Nanobody Against a Bacterial SCP2 Domain: Problems at the Interface

The target is an SCP2 domain-containing protein from Bacteria; domains of this family are best known for binding lipids. The binder is a nanobody, a single antibody domain that grips mainly through three loops, CDR1, CDR2 and CDR3. Residues are numbered sequentially along each chain, not by an antibody scheme.

Target sequence: MYENAKQVFEEKIATKIKTDPSKAKAIGALVVFHITGAQQGDWTLDCSKEPAILAEGGTEGAKVEVTMSEEDFVKLANGGLNPQMAFLGGKLKVKGDMGLAIKLGQILT
Starting nanobody: QVQLQESGGGLVQAGGSLRLSCAASGSSGSFYVMGWYRQAPGKEREFVAGIFIGGLILYADSVKGRFTISRDNAKNTVYLQMNSLKPEDTAVYYCAVIPRGRLRSRASTVDDLLYWGQGTQVTVSS

Backbone model:
């Protein structure tokens, strides 16, 4: 299915925020993803906008920052890793508003 | 402040069964998740099973089909029925919970949100 984080962001997440904007609207805040590993990189999902805006690169002031390895992030997007399981197992790390982070899991799957 | 009282560990032969219990007190509200982690010697603590508010149940792949988690809401008690035990299941098992109120905190890791029991030893001999 998806092979890398860039595909997940540009294909899966970008499509989700266009076709089901209610999940992003429920978050209503700036989110930064820190993807670690061989092709590490930051991504910004600005859910404070309608429609939400996805951009490559990090930014300051996010209410939620999510850190995952690229391998685990791709596995999560492909349905091989449950987001609650990833959180409880420490594979999905969160800084900031935990209640918003839980809602974010619904966008990532 | 949440207090967790675990029981039910012990020594068992491979193929045997044990039932762990954990009674939670000191919270006026519900729990977002109640569950179990384990830590074998020389290894990191790992998730085993959890019951979420709303009824979602999750298991680690290594225990699926052998372990069953359940809860008694009237007693605020979570149980782990462990069947078909293997030597690889030998570990200290920890009860762990997240009260619903902790979801408003600014946590960096899951460990920052969890309350932990003292642990109970499970030893599976071959």
């Amino acid at each position: 299915m998806y092979e890398n984080a860039k595909q997940v962001f540009e294909e899966k997440i970008a499509t989700k925020i266009k076709t089901d904007p209610s999940k992003a609207k429920a978050i209503g805040a700036l989110v930064v993803f820190h993807i670690t590993g061989a092709q590490q990189g930051d991504w910004t999902l600005d859910c404070s906008k309608e429609p939400a805006i996805l951009a490559e690169g990090g930014t300051e002031g996010a209410k939620v920052e999510v850190t995952m390895s690229e391998e685990d992030f791709v596995k999560l997007a492909n349905g091989g890793l449950n987001p609650q399981m990833a959180f409880l197992g420490g594979k999905l790390k969160v800084k900031g508003d935990m209640g918003l982070a839980i809602k974010l899991g619904q966008i990532l799957t | 402040q949440v207090q967790l009282q675990e029981s039910g560990g012990g020594l068992v032969q491979a193929g045997g069964s044990l039932r762990l219990s954990c009674a939670a007190s000191g919270s006026s509200g519900s729990f977002y998740v109640m569950g179990w982690y384990r830590q074998a010697p020389g290894k990191e603590r790992e998730f085993v099973a959890g019951i979420f508010i709303g009824g979602l149940i999750l298991y680690a792949d290594s225990v699926k089909g052998r372990f069953t988690i359940s809860r008694d809401n009237a007693k605020n008690t979570v149980y782990l029925q462990m069947n078909s035990l293997k030597p690889e299941d030998t570990a200290v098992y920890y009860c762990a919970v997240i009260p619903r109120g902790r979801l408003r905190s600014r946590a960096s890791t899951v460990d920052d949100l969890l309350y932990w029991g003292q642990g109970t030893q499970v030893t599976v001999s071959s």

The site on the target combines a greasy surface (M85, F87, L88, M98, I102) with a strand carrying K93, V94 and K95, and with loops around G90, L92, G96 and D97. In the starting model, the binder's F47, F52 and V110 meet L88, its L103 reaches M98 and I102, and its R106 lies against G96.

Structures and outcomes alike are computed, not measured: each effect below comes from comparing how favorably a predicted structure rates the interface with and without the change. Whether any of these designs binds in reality is unknown. Each trial alters the incumbent, the best design so far, and replaces it only if predicted to be better.

1. Say what Y59F does to the interaction with the target. Prediction: nothing notable; the interaction holds, and the starting design remains the incumbent. Binder residue 59 sits in CDR2, at the edge of the interface, where Y59 only grazes the target's M85. F59 does the same. The change removes one hydroxyl, and that hydroxyl had no modelled bond to the target, which probably explains the small effect.

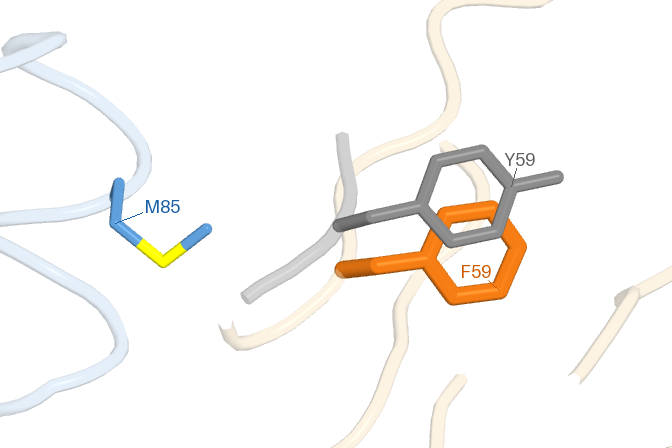
Close-up of Y59F, with the old side chain in gray, the new one in orange and the target's M85 in blue. These views use one predicted model apiece and draw its polar contacts as dashes; the text goes by what most predictions agree on, which may be fewer bonds.

2. Would V110N tighten or loosen the grip on the target? Prediction: tighten it, and V110N joins the incumbent. Binder residue 110 is in CDR3. V110 rests on the target's F87 and L88; N110 gives up L88, keeps F87, adds K93, and its side chain hydrogen-bonds to the backbone of F87, L92 and V94. The likely reason is polarity: an amide can satisfy backbone groups that valine cannot. The binder's L58 loses its contact with N82, apparently a smaller matter.

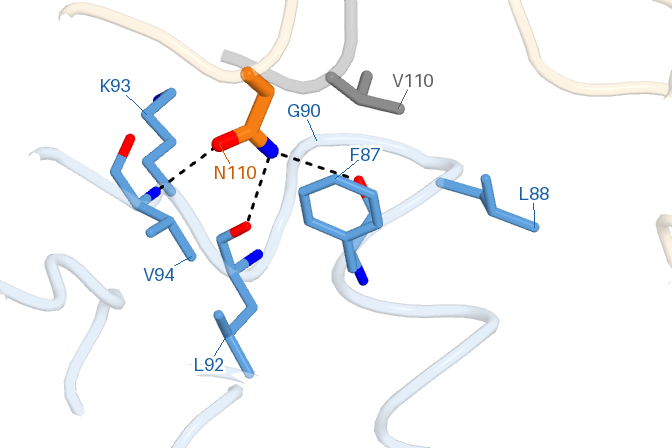
Close-up of V110N beside the target's F87, L88, G90, L92, K93 and V94.

3. Can I order T109S without worrying about losing binding? Prediction: yes, binding should improve, and the incumbent now carries S109 as well as N110. Residue 109, next door in CDR3, has only a marginal contact with the target's V94, as threonine or as serine. The contacts therefore don't explain the gain.

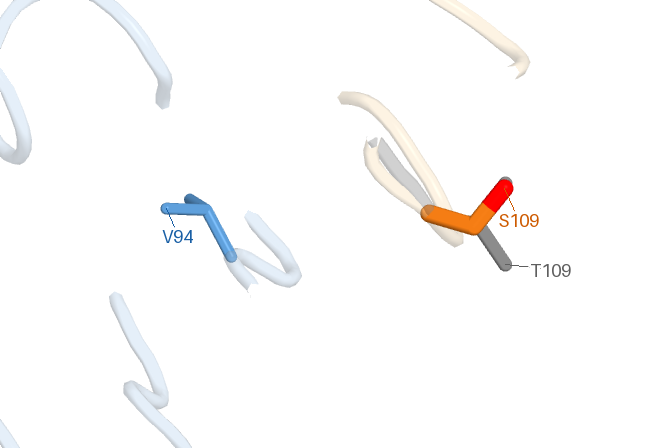
Close-up of T109S beside the target's V94.

4. Say what L113Y does to the interaction with the target. Prediction: it loosens the interaction badly, and the incumbent stands. L113, late in CDR3, nestles against the target's F87 and M98. Y113 keeps M98, gains V94 and hydrogen-bonds through its side chain to the backbone of G96, but leaves F87. Elsewhere, the binder's L103 loses its backbone pairing with G99 and its contact with I102, and R106 loses a bond to the backbone of K63. The larger side chain probably costs more in its neighbors' contacts than it earns itself.

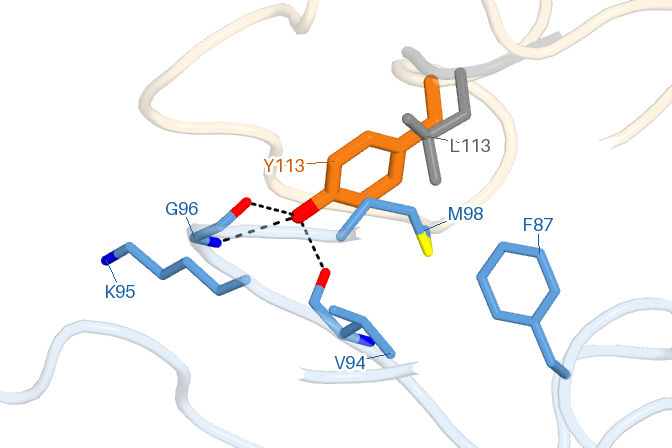
Close-up of L113Y beside the target's F87, V94, K95, G96 and M98.

5. Would A107R tighten or loosen the grip on the target? Prediction: loosen it, so A107 stays in the incumbent. A107 is a CDR3 residue whose backbone pairs with that of the target's G96. With R107 that pairing is gone and only a slight touch on G96 remains, while the binder's neighboring R106 loses both G96 and its bond to K63. The lost backbone pairing is a likely cause, since the new side chain makes no bond to replace it.

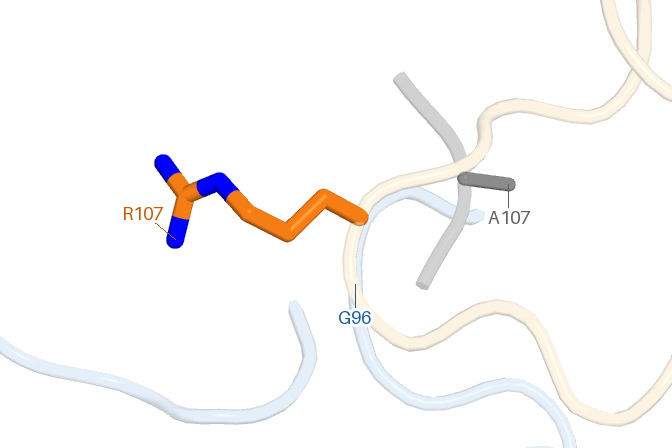
Close-up of A107R beside the target's G96.

6. Can I order L56Q + A107I + L113F without worrying about losing binding? Prediction: no, binding likely drops a long way, and the incumbent is kept. In CDR2, Q56 swaps L56's contact with the target's Q84 for a hydrogen bond to it. In CDR3, I107 loses the backbone pairing with G96, while F113 keeps F87 and M98 and adds V94. The whole binder also shifts on the target, and L103 loses G99 and I102. The three changes can't be separated, but the loss of the backbone pairings probably matters.

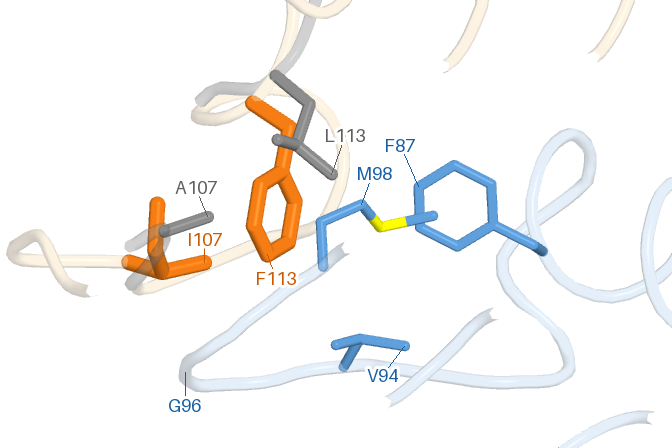
Close-up of L113F and A107I beside the target's F87, V94, G96 and M98.

7. Say what G54N + G101S + L113Y does to the interaction with the target. Prediction: it tightens the interaction, and all three changes enter the incumbent. N54 in CDR2 and S101 in CDR3 have no steady contact with the target, and neither did the glycines they replace. Y113 now holds F87, V94 and M98 together and hydrogen-bonds to the backbone of G96, while the binder's S105 gains a backbone pairing with M98. The same tyrosine fared far worse alone, so its value seems to depend on one or both companions, perhaps through the shape of the loops; the contacts don't show how.

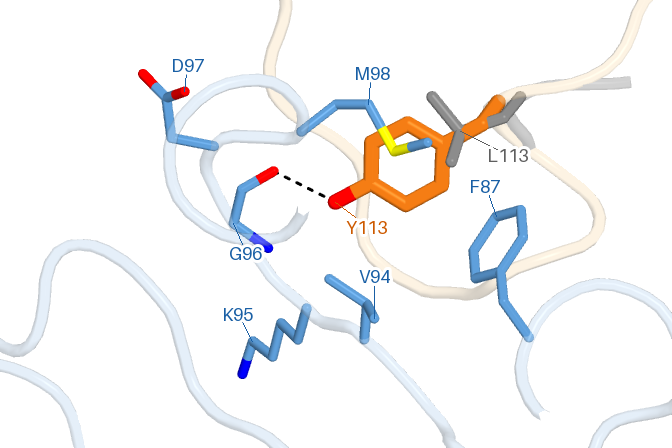
Close-up of L113Y beside the target's F87, V94, K95, G96, D97 and M98.

8. Would F52L + I98T + N110G tighten or loosen the grip on the target? Prediction: loosen it severely, and the incumbent is unchanged. In CDR2, L52 keeps the target's Q84 but loses L88. In CDR3, T98 retains only a light touch on F87, and G110 loses every hydrogen bond that N110 made. S105 and R106 also lose their contacts with M98 and G96. No single change can be blamed, but glycine has no side chain with which to replace the amide's bonds.

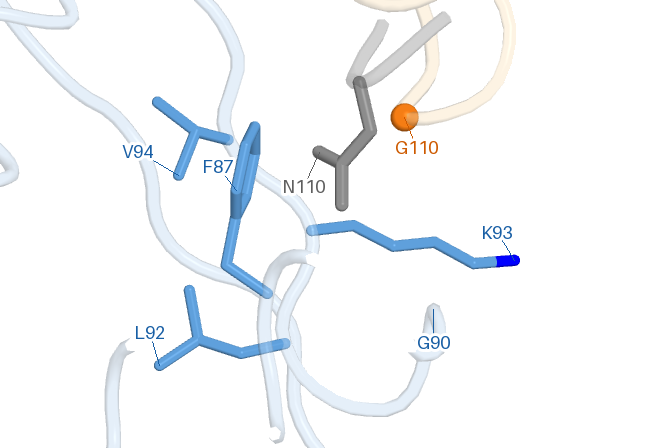
Close-up of N110G beside the target's F87, G90, L92, K93 and V94.

9. Can I order S109L without worrying about losing binding? Prediction: yes, binding should hold steady, though without a gain, so S109 stays in the incumbent. Leucine is bigger and greasier than serine, yet at this CDR3 position it too makes only marginal contact with the target's V94. Extra bulk that finds no new partner would be expected to change little.

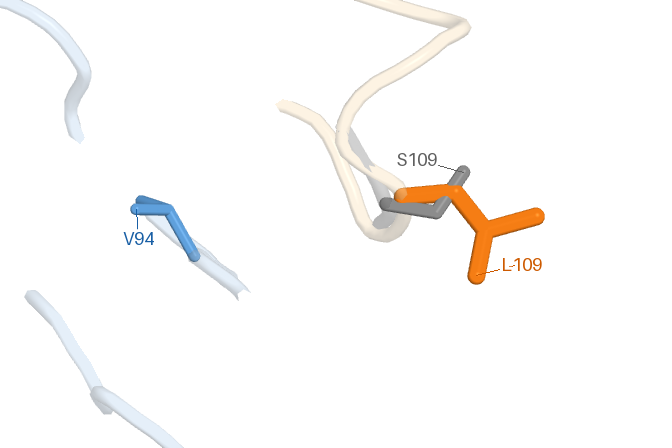
Close-up of S109L beside the target's V94.

10. Say what I98V does to the interaction with the target. Prediction: it loosens the interaction, and I98 remains in the incumbent. I98 opens the CDR3 contact area, lightly touching the target's F87 and M98. V98, one carbon shorter, has no steady contact with the target, and S105 loses its backbone pairing with M98. The small loss of reach is a plausible cause.

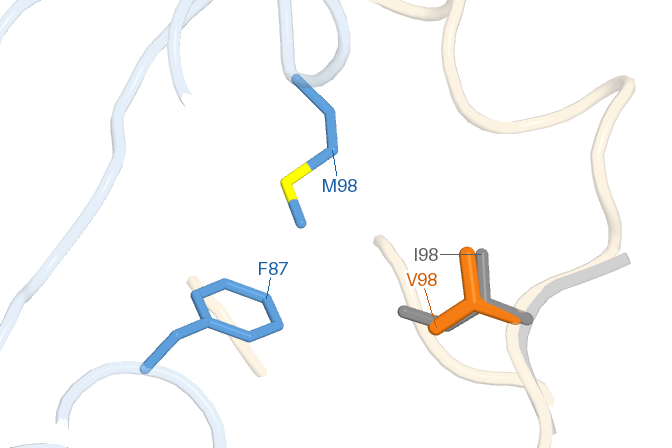
Close-up of I98V beside the target's F87 and M98.

11. Would V33I + I98L + L103Q tighten or loosen the grip on the target? Prediction: loosen it severely; the incumbent stays. I33 in CDR1 gains firmer contact with the target's F87 and L88, and L98 settles on M98. But Q103 in CDR3 loses M98, I102 and the pairing with G99, keeping only a slight touch on D97, and the backbone pairings of S105 and A107 go too. The changes came together, though a polar side chain does look ill-suited to the greasy spot that L103 fills.

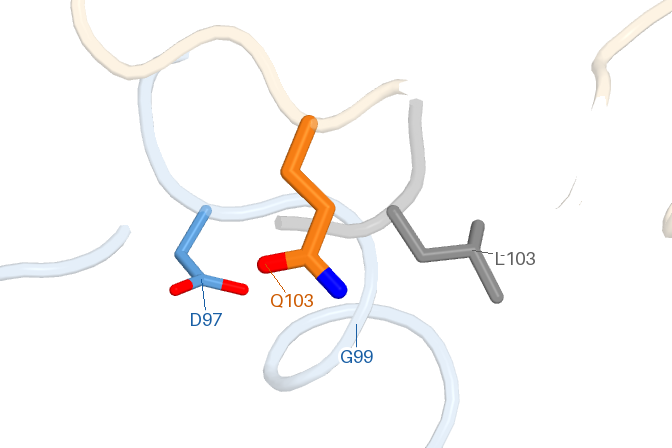
Close-up of L103Q, the old binder laid onto the new pose, beside the target's D97 and G99.

12. Can I order L103K without worrying about losing binding? Prediction: no, binding likely drops sharply, so L103 is kept in the incumbent. Here the position is tested alone. L103 sits against the target's M98 and I102 and pairs with the backbone of G99; K103 has no steady contact at all. The pairings of S105 with M98 and A107 with G96 vanish as well. A charged side chain is probably a poor match for M98 and I102.

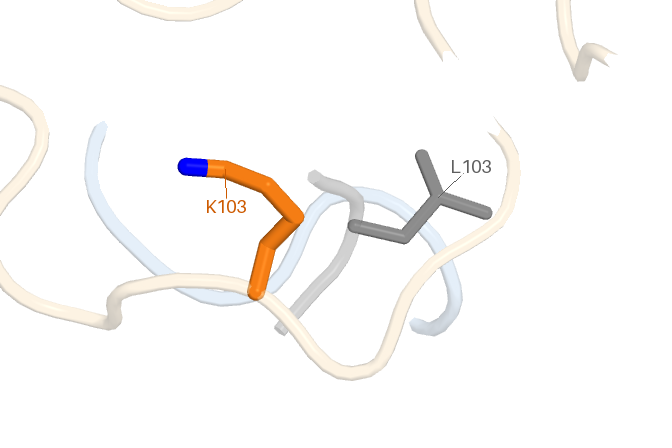
Close-up of L103K, the old binder laid onto the new pose, with no target residue close enough to be drawn.

13. Say what Y32F + Y113R does to the interaction with the target. Prediction: it loosens the interaction, and both tyrosines stay in the incumbent. F32 in CDR1 keeps Y32's contact with the target's I102. In CDR3, R113 still bonds to the backbone of G96 and touches M98, but loses F87 and V94. L103 gains a backbone pairing with M98, while S105 loses its own. The likelier weak point is R113, which lacks tyrosine's aromatic ring, but the pair was not separated.

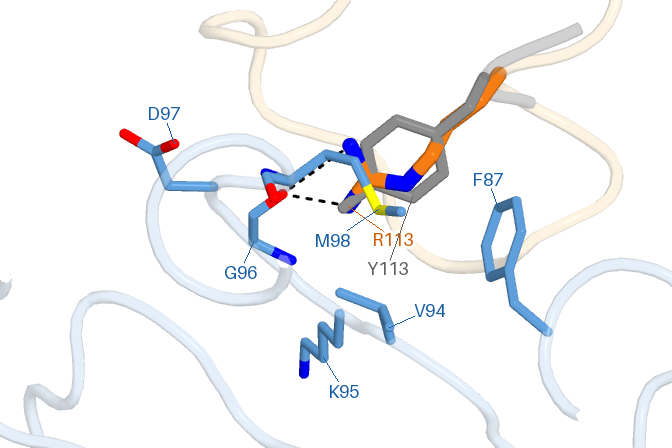
Close-up of Y113R beside the target's F87, V94, K95, G96, D97 and M98.

14. Would A107R + L114F tighten or loosen the grip on the target? Prediction: tighten it, and both changes enter the incumbent. This time R107 keeps the backbone pairing with the target's G96 that it lost when tried earlier on its own. F114, at the end of CDR3, reaches F87, where L114 had no steady contact. Y113 lets go of F87, and S105 of M98. A new aromatic contact with F87 may help, but the credit can't be divided.

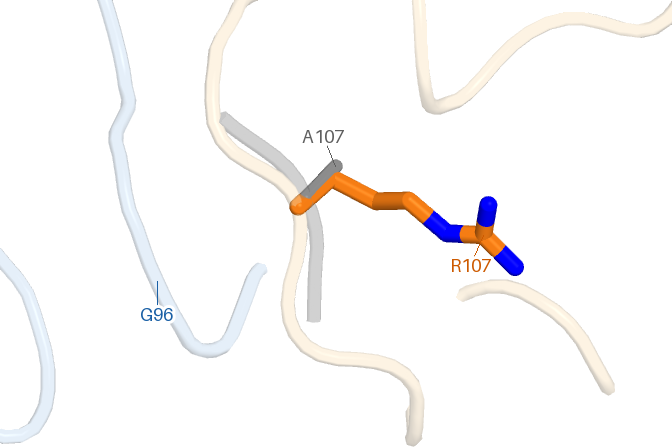
Close-up of A107R beside the target's G96.

15. Can I order S105G without worrying about losing binding? Prediction: yes, binding should hold steady, but it gains nothing, so S105 stays in the incumbent. This CDR3 residue only brushes the target's G96, D97 and M98, and G105 does likewise. Y113 regains F87, with no clear benefit. The serine side chain probably contributes little here.

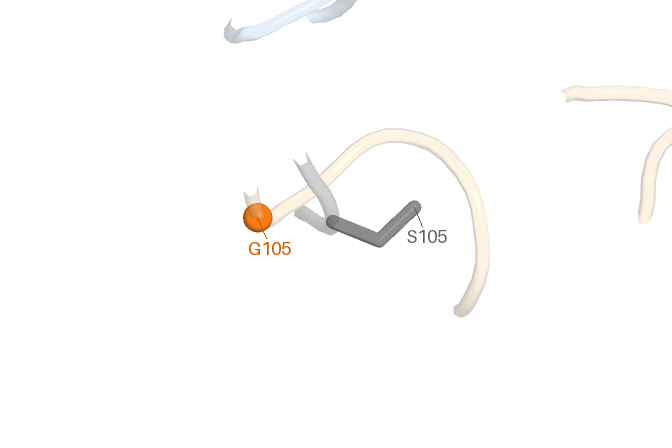
Close-up of S105G, with no target residue close enough to be drawn.

16. Say what S105Q + N110F + F114I does to the interaction with the target. Prediction: it loosens the interaction badly, and the incumbent is retained. All three residues are in CDR3. Q105 touches the target as lightly as S105 did. F110 gathers F87 and L88 but forfeits N110's hydrogen bonds to the backbone of F87, L92 and V94, and I114 loses F87. The lost hydrogen bonds are a probable factor, since phenylalanine's side chain cannot form them.

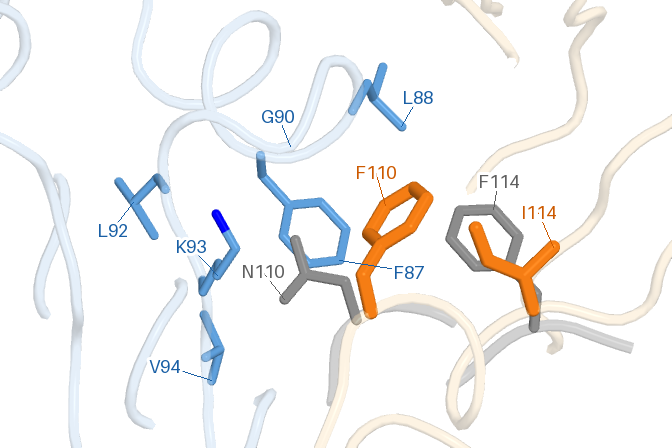
Close-up of N110F and F114I beside the target's F87, L88, G90, L92, K93 and V94.

The overall best is the incumbent set in trial 14, predicted to be far better than the starting design. It carries G54N + G101S + A107R + T109S + V110N + L113Y + L114F.

Final nanobody: QVQLQESGGGLVQAGGSLRLSCAASGSSGSFYVMGWYRQAPGKEREFVAGIFINGLILYADSVKGRFTISRDNAKNTVYLQMNSLKPEDTAVYYCAVIPRSRLRSRRSSNDDYFYWGQGTQVTVSS

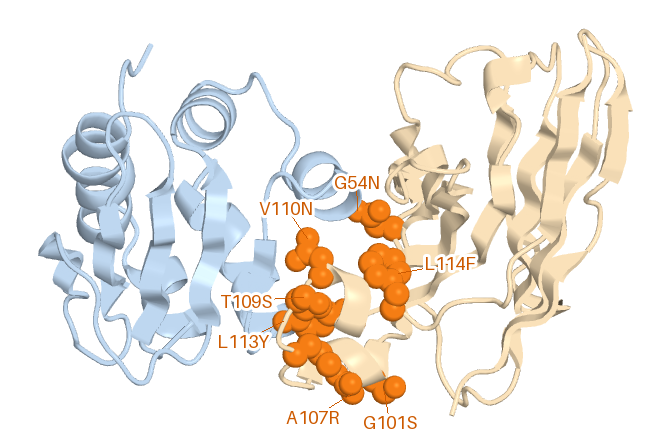
The whole final complex, target in pale blue and binder in pale orange, with the side chains that differ from the start shown as orange spheres.

What does this target want from a binder? The predictions favor a greasy side chain at binder position 103, where leucine meets M98 and I102; lysine alone is predicted to be very costly, and glutamine did badly in company. They favor isoleucine at 98, since even valine loses ground. At 110 they favor asparagine, whose side chain bonds to the backbone of F87, L92 and V94; glycine and phenylalanine both appeared in losing sets. At 113 they favor tyrosine, but only alongside N54 and S101, as it did badly alone. At 107 the backbone pairing with G96 seems to matter more than the side chain: arginine fails where the pairing breaks and succeeds, together with F114, where it holds. F114 itself looks promising against F87, though it was never tested alone. Positions 59, 105 and 109 have only light contacts and tolerate some changes, although serine at 109 is predicted to beat threonine for reasons the contacts don't show. What to avoid, on these predictions, is polar or charged groups facing M98 and I102, and any change in CDR3 that costs the loop its backbone pairings with G96 and G99.